# Tuning a minibinder against a bacterial anti-sigma factor antagonist

Target, the anti-sigma factor antagonist: MEITRRESGNIVILDINGEIDLYNAPEIKDVIAKLIEEQKYYTIINLEKVSYIDSSGIGALISSLSNLKKYQGGLKIINVSGSARKVFELTKLTSFFEIFDNESEAVSAFK

Starting minibinder, 74 residues: MTIQEALEKLQGLVKERGDYYLVDMIEELRAAGGNYDYDKISDAQIEVWQKFDDDKEIMKTQDELVPARLKAAQ

A model of the two together, with the target as the first chain:
Amino acid sequence: MEITRRESGNIVILDINGEIDLYNAPEIKDVIAKLIEEQKYYTIINLEKVSYIDSSGIGALISSLSNLKKYQGGLKIINVSGSARKVFELTKLTSFFEIFDNESEAVSAFK
Amino acid sequence: MTIQEALEKLQGLVKERGDYYLVDMIEELRAAGGNYDYDKISDAQIEVWQKFDDDKEIMKTQDELVPARLKAAQ
Repeated sequence: MEITRRESGNIVILDINGEIDLYNAPEIKDVIAKLIEEQKYYTIINLEKVSYIDSSGIGALISSLSNLKKYQGGLKIINVSGSARKVFELTKLTSFFEIFDNESEAVSAFK
Repeated sequence: MTIQEALEKLQGLVKERGDYYLVDMIEELRAAGGNYDYDKISDAQIEVWQKFDDDKEIMKTQDELVPARLKAAQ
């Protein structure tokens, strides 16, 4: 799993590539913790290239949202599709997270 | 693994962690006996994710419940 950091103003976009599982899910939490240390509280998670996400990955996203909310920030998700989309819909995570079809919409929603 | 078996395993694990609120919630879900309220199962799973995301054993059990739910939806 690879995480690429991009920025749009005060918003940080994390492009995740690969499968998210028990062994690499902590990397997501570590990146978010680092962003909080940098006083960057507005995050978009791009799942476009995520082929698979398990419960540890979902837990990491939920934990990261909670941590960002402590600083009056937030976490938005873009480009969830395929098997990840089915899991999100099945478990009502599509109602739990703010999910957008593209980066432009998610950036606009922070304003 | 069936939804019932996954719920039983999850219930046992949260009981070991002392979360008797989740024990009671899962007991109600199990009582449906195959006619599950899937929205309530999702509510319980989200609560488990919020409380126990660092717990490898519980997260692995959630991973057994998700595929079981996908099979039941077919």

The site is mostly helical. Target residues Ile58, Ile62, Val87, Leu90, Leu93 and Phe96 form a nonpolar surface, accompanied by polar Ser55 and Thr91 and charged Lys29, Asp54 and Lys92. The binder meets it with helices 3 and 4 and their connecting loop. All structures and binding outcomes here are computed predictions, not measurements.

## 1. Val66Ile

What does Val66Ile do in binder helix 4?

The modelled interface improves, and the substitution is kept. Both side chains rest against target Val87, so the contacts offer no clear explanation, though isoleucine's extra carbon may fill the space better.

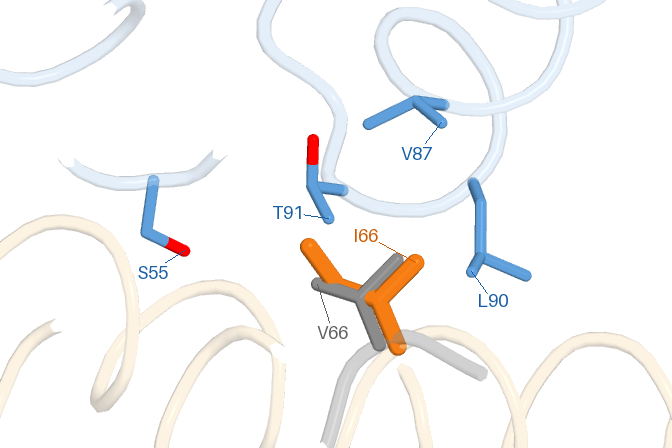
Val66Ile, with the old side chain gray, the new one orange, and target Ser55, Val87, Leu90 and Thr91 blue. The close-ups each come from a single predicted structure, whose polar contacts are dashed; the discussion ignores those that don't recur across predictions.

## 2. Asp54Leu and Leu70Lys

How does the binder fare with Asp54Leu in its loop and Leu70Lys in helix 4?

The modelled interface deteriorates sharply, and both are dropped. Binder Asp54 forms a salt bridge with target Lys29, and binder Leu70 meets target Leu90. The mutant cannot be placed reliably, and either chemical mismatch could be responsible.

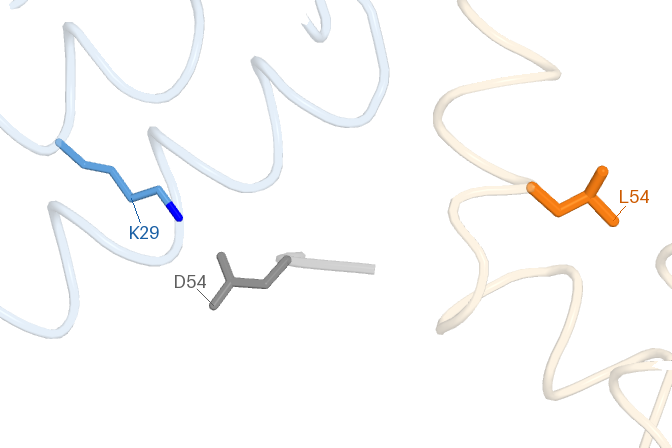
Asp54Leu near target Lys29, overlaid on the earlier design's pose.

## 3. Glu47Leu and Leu70Phe

What follows from pairing Glu47Leu in helix 3 with Leu70Phe?

This mutant improves the modelled interface and becomes the best design so far. Binder position 47 has no stable target contact before or after, while Phe70 keeps target Leu90 and also reaches Lys86 and Val87. The broader ring plausibly helps, although neither substitution is tested alone.

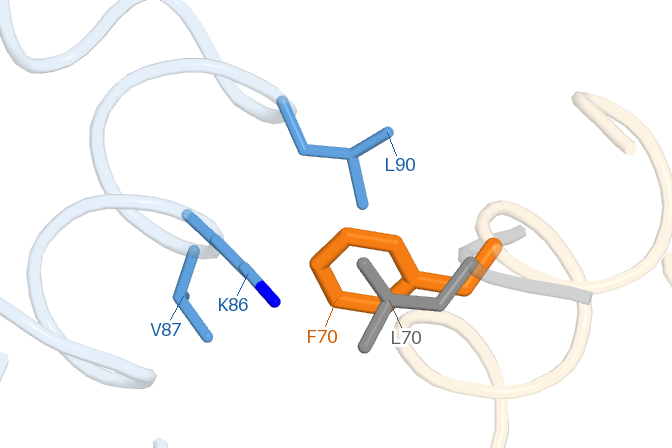
Leu70Phe with target Lys86, Val87 and Leu90.

## 4. Ile46Asn and Asp54Glu

What happens when Ile46Asn in helix 3 accompanies Asp54Glu?

A large deterioration of the modelled interface rules this mutant out. Binder Ile46 nestles against target Leu93 and Phe96, whereas asparagine only grazes the site. Binder Glu54 forms a salt bridge with target Lys29, which apparently cannot offset the lost nonpolar packing.

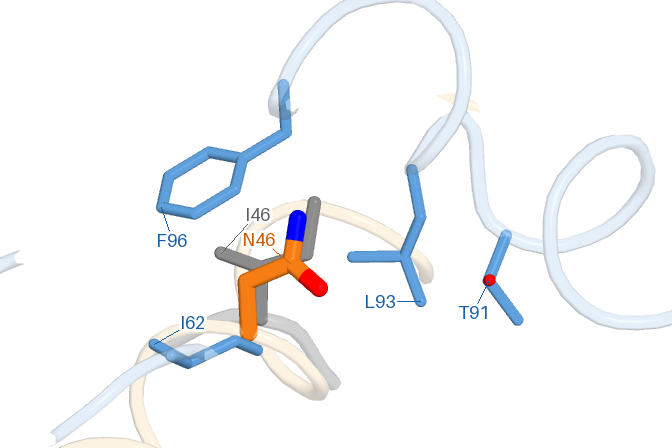
Ile46Asn with target Ile62, Thr91, Leu93 and Phe96.

## 5. Trp49Val

What is the effect of Trp49Val in helix 3?

The modelled interface deteriorates greatly, so tryptophan stays. It hydrogen-bonds to the backbone of target Ser55 and lies against Ile58, Gly59, Ile62, Thr91 and Leu93. Valine has neither that reach nor a side-chain hydrogen-bond donor, which may be why no dependable binding arrangement emerges.

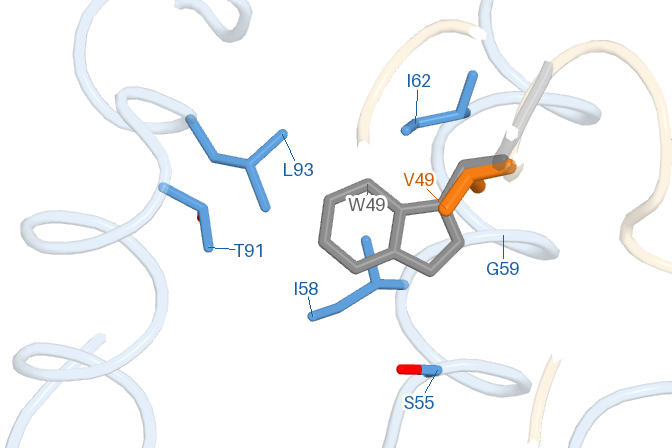
Trp49Val on the earlier design's pose, with target Ser55, Ile58, Gly59, Ile62, Thr91 and Leu93.

## 6. Asp63Phe and Arg69Glu

How do Asp63Phe and Arg69Glu play out in helix 4?

Both are discarded, as the modelled interface deteriorates markedly. Binder Asp63 hydrogen-bonds to target Ser55 while sitting near the like-charged target Asp54. Phenylalanine removes that charge but loses the bonds. Binder Arg69 hydrogen-bonds to the backbone of target Leu90, whereas glutamate makes no lasting contact. Either loss may matter, despite new bonds from binder Trp49 and Gln62 to target Ser55.

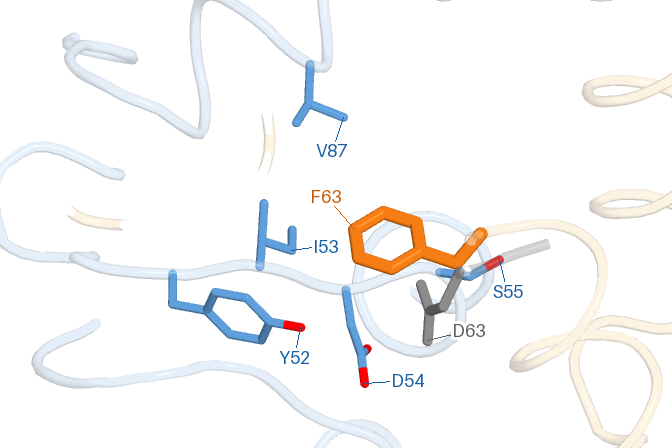
Asp63Phe with target Tyr52, Ile53, Asp54, Ser55 and Val87.

## 7. Trp49Ser and Asp63Thr

What comes of introducing hydroxyl groups through Trp49Ser and Asp63Thr?

The modelled interface deteriorates severely, and neither is retained. Both original residues hydrogen-bond to target Ser55, while the mutant's placement is uncertain. Serine is probably too small to replace tryptophan's packing, though threonine may contribute to the decline.

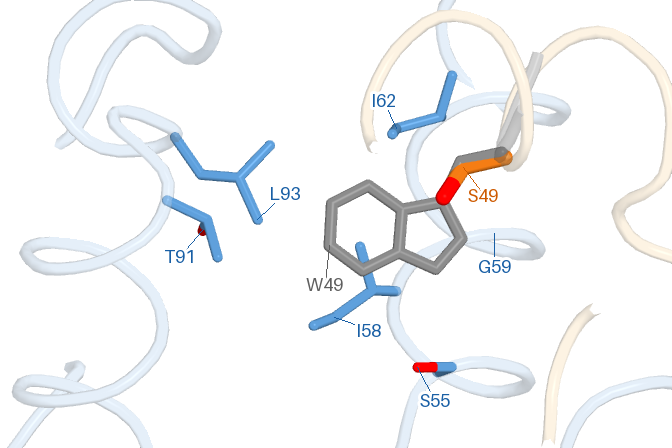
Trp49Ser on the earlier design's pose, with target residues including Ser55, Ile58 and Ile62.

## 8. Lys51Arg and Pro67Ala

Where do Lys51Arg in helix 3 and Pro67Ala in helix 4 lead?

The modelled interface improves greatly, and both carry forward. Neither position steadily touches the target before or after, so direct contacts do not explain the gain. Binder Ile66 does newly meet target Thr91. Removing proline might let helix 4 settle more regularly, but arginine's share is unknown.

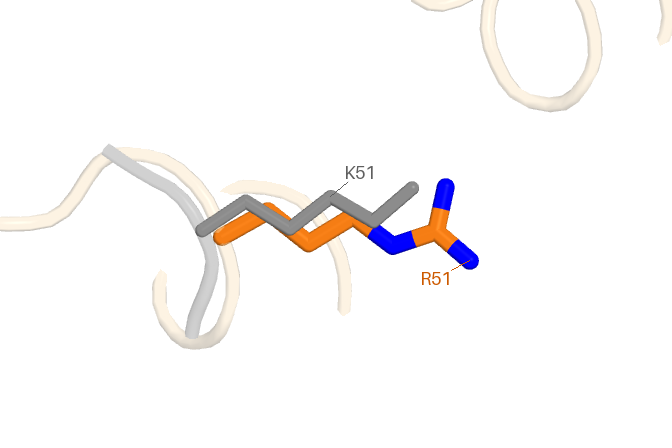
Lys51Arg, with no target residue close enough to draw.

## 9. Gln45Asp and Asp53Ile

What results from Gln45Asp in helix 3 with Asp53Ile in the loop?

The modelled interface deteriorates steeply, and the pair is dropped. Binder position 45 only brushes target Thr91 either way. Binder Ile53 touches target Gly59 and Ser63 but forfeits aspartate's salt bridge to Lys29. Binder Ile46 and Met59 also lose contacts, suggesting a wider disturbance.

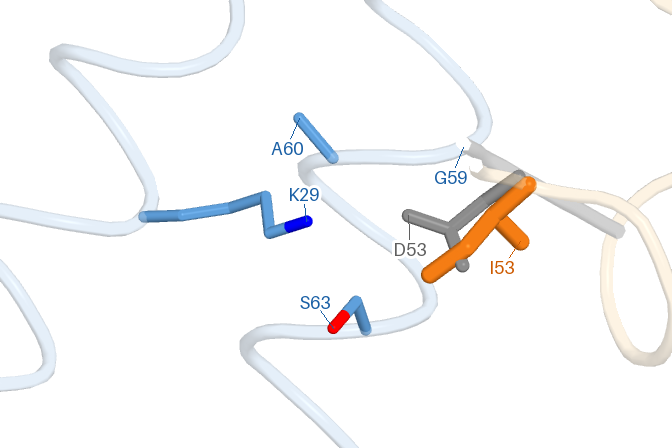
Asp53Ile with target Lys29, Gly59, Ala60 and Ser63.

## 10. Asp63Arg and Ile66Lys

How does the site respond to positive charges from Asp63Arg and Ile66Lys?

The modelled interface deteriorates heavily, so neither stays. Binder Asp63 bonds to target Ser55 and binder Ile66 contacts target Thr91, but the mutant has no trustworthy placement. Although arginine might attract target Asp54, these long charged side chains may fit poorly here.

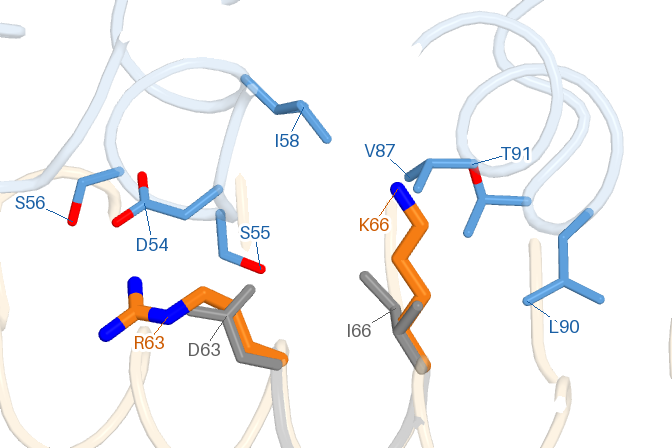
Asp63Arg and Ile66Lys on the earlier design's pose, with target residues including Asp54, Ser55, Val87 and Thr91.

## 11. Trp49Tyr and Gln62Thr

What about another aromatic ring, Trp49Tyr, together with Gln62Thr in helix 4?

This mutant is set aside because the modelled interface deteriorates sharply. Binder Tyr49 hydrogen-bonds to target Ser55 and keeps Ile58 and Ile62, but loses Gly59, Thr91 and Leu93. Binder Thr62 meets target Ser55 more closely than glutamine does. As with valine and serine, reduced coverage at position 49 is a plausible cause.

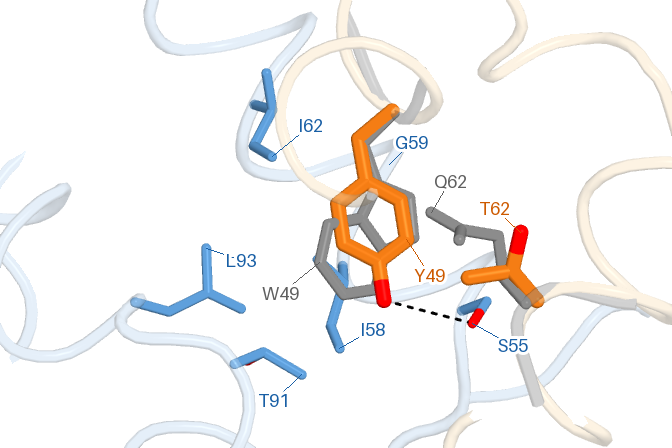
Trp49Tyr and Gln62Thr with target Ser55, Ile58, Gly59, Ile62, Thr91 and Leu93.

## 12. Ser42Val and Ile46Lys

What do Ser42Val and Ile46Lys bring to helix 3?

The modelled interface deteriorates, and both are rejected. Valine still touches target Thr91 and Lys92 but lacks serine's hydrogen bond to the Leu90 backbone. Lysine merely skims target Leu93 and Phe96, where isoleucine fits closely. Either loss could account for the result.

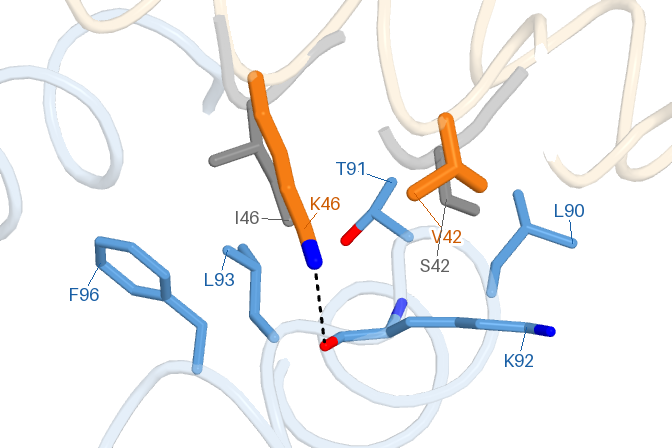
Ser42Val and Ile46Lys with target Leu90, Thr91, Lys92, Leu93 and Phe96.

## 13. Asp53Gly and Asp63Gly

What happens when Asp53Gly and Asp63Gly remove two acidic side chains?

The modelled interface deteriorates, so both aspartates remain. The salt bridge to target Lys29 disappears, as do the hydrogen bonds from binder position 63 to target Ser55. Any relief of repulsion from target Asp54 seems insufficient to compensate.

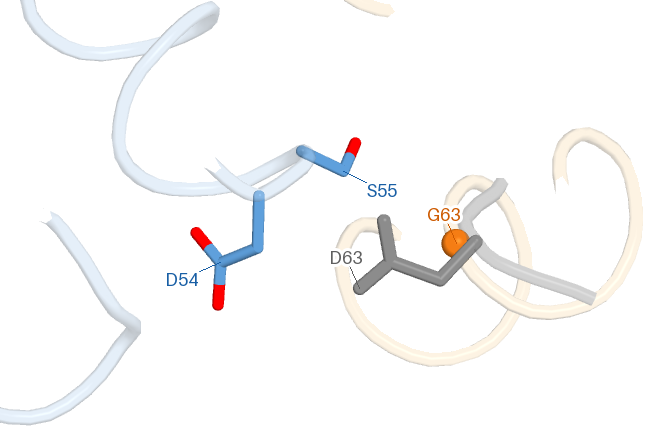
Asp63Gly with target Asp54 and Ser55.

## 14. Asp43Glu and Lys56Pro

How does Asp43Glu in helix 3 combine with Lys56Pro in helix 4?

The modelled interface is essentially unchanged, and neither is adopted. Binder position 43 has no persistent contact in either design, and proline touches target Leu22 as lysine does. Binder Asp39 loses contact with target Lys92 at little apparent cost.

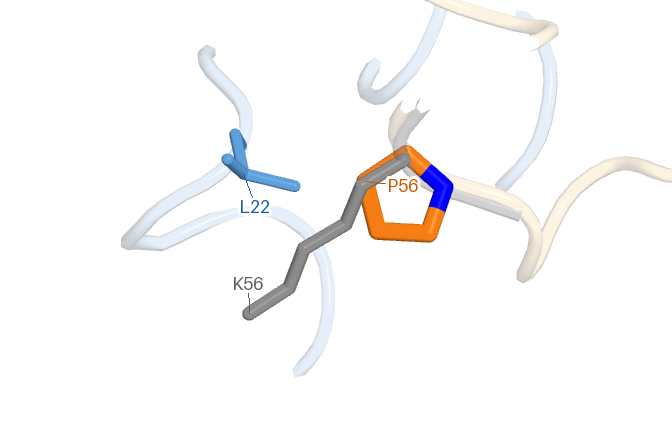
Lys56Pro with target Leu22.

## 15. Met25Arg and Lys56Pro

What if Lys56Pro comes with Met25Arg in helix 2?

The modelled interface holds about level, leaving the best design so far in place. Neither residue at binder position 25 steadily engages the target, and the contact with target Leu22 persists. Proline may be tolerated because it sits near the start of its helix.

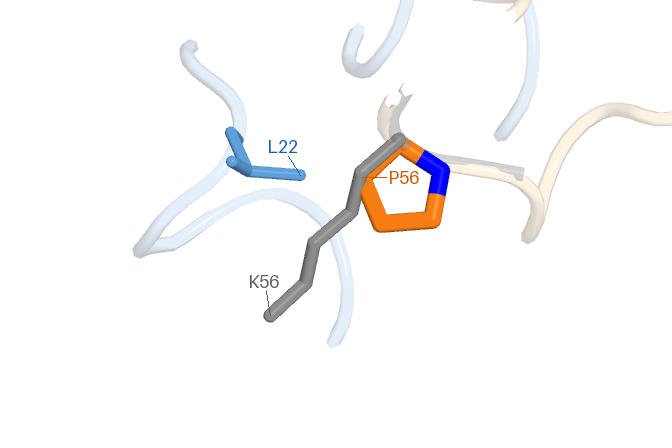
Lys56Pro beside target Leu22.

## 16. Asp54Glu

What does Asp54Glu do alone in the binder's loop?

The modelled interface hardly changes, and the substitution is not kept. The longer glutamate turns a glancing contact with target Lys29 into a salt bridge, without evident benefit. This points to Ile46Asn as the likelier cause of mutant 4's decline, although the surrounding sequence now differs.

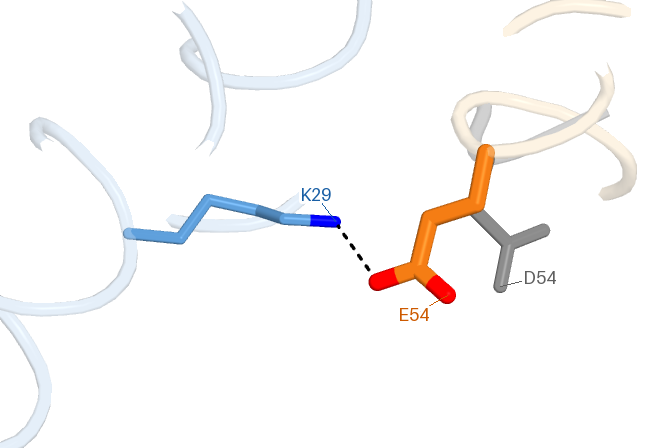
Asp54Glu with target Lys29.

## What this target wants

The overall best is mutant 8, carrying Glu47Leu, Lys51Arg, Val66Ile, Pro67Ala and Leu70Phe. Its interface is confidently predicted and greatly improved over the start.

Final sequence: MTIQEALEKLQGLVKERGDYYLVDMIEELRAAGGNYDYDKISDAQILVWQRFDDDKEIMKTQDELIAARFKAAQ

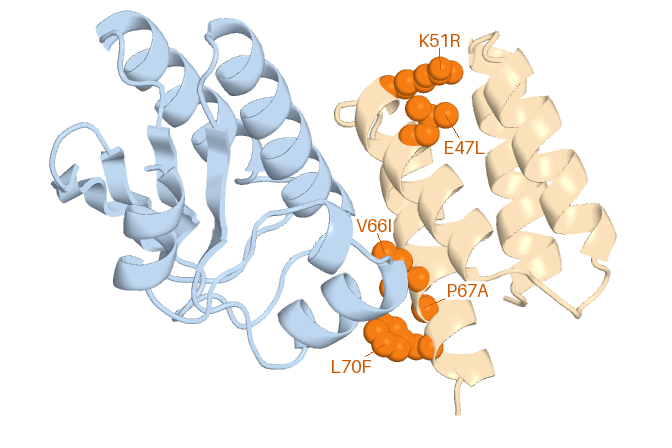
The final complex, with the target pale blue, the binder pale orange and the substituted side chains as orange spheres.

The predictions favor a nonpolar center on the binder: tryptophan at 49 spanning target Ile58, Ile62 and Leu93, isoleucine at 46 against target Leu93 and Phe96, isoleucine at 66 beside target Thr91, and phenylalanine at 70 over target Val87 and Leu90.

Around it, they favor keeping binder Asp53 for target Lys29, binder Asp63 for target Ser55, and binder Ser42 and Arg69 for the backbone of target Leu90. Binder Arg51 and Ala67 are favored as a pair, despite lacking stable target contacts. Most of these preferences are inferred from paired substitutions.

The predictions disfavor shrinking binder Trp49, placing polar or charged side chains at 46, 66 or 70, and giving up the polar contacts of binder Asp53 and Asp63.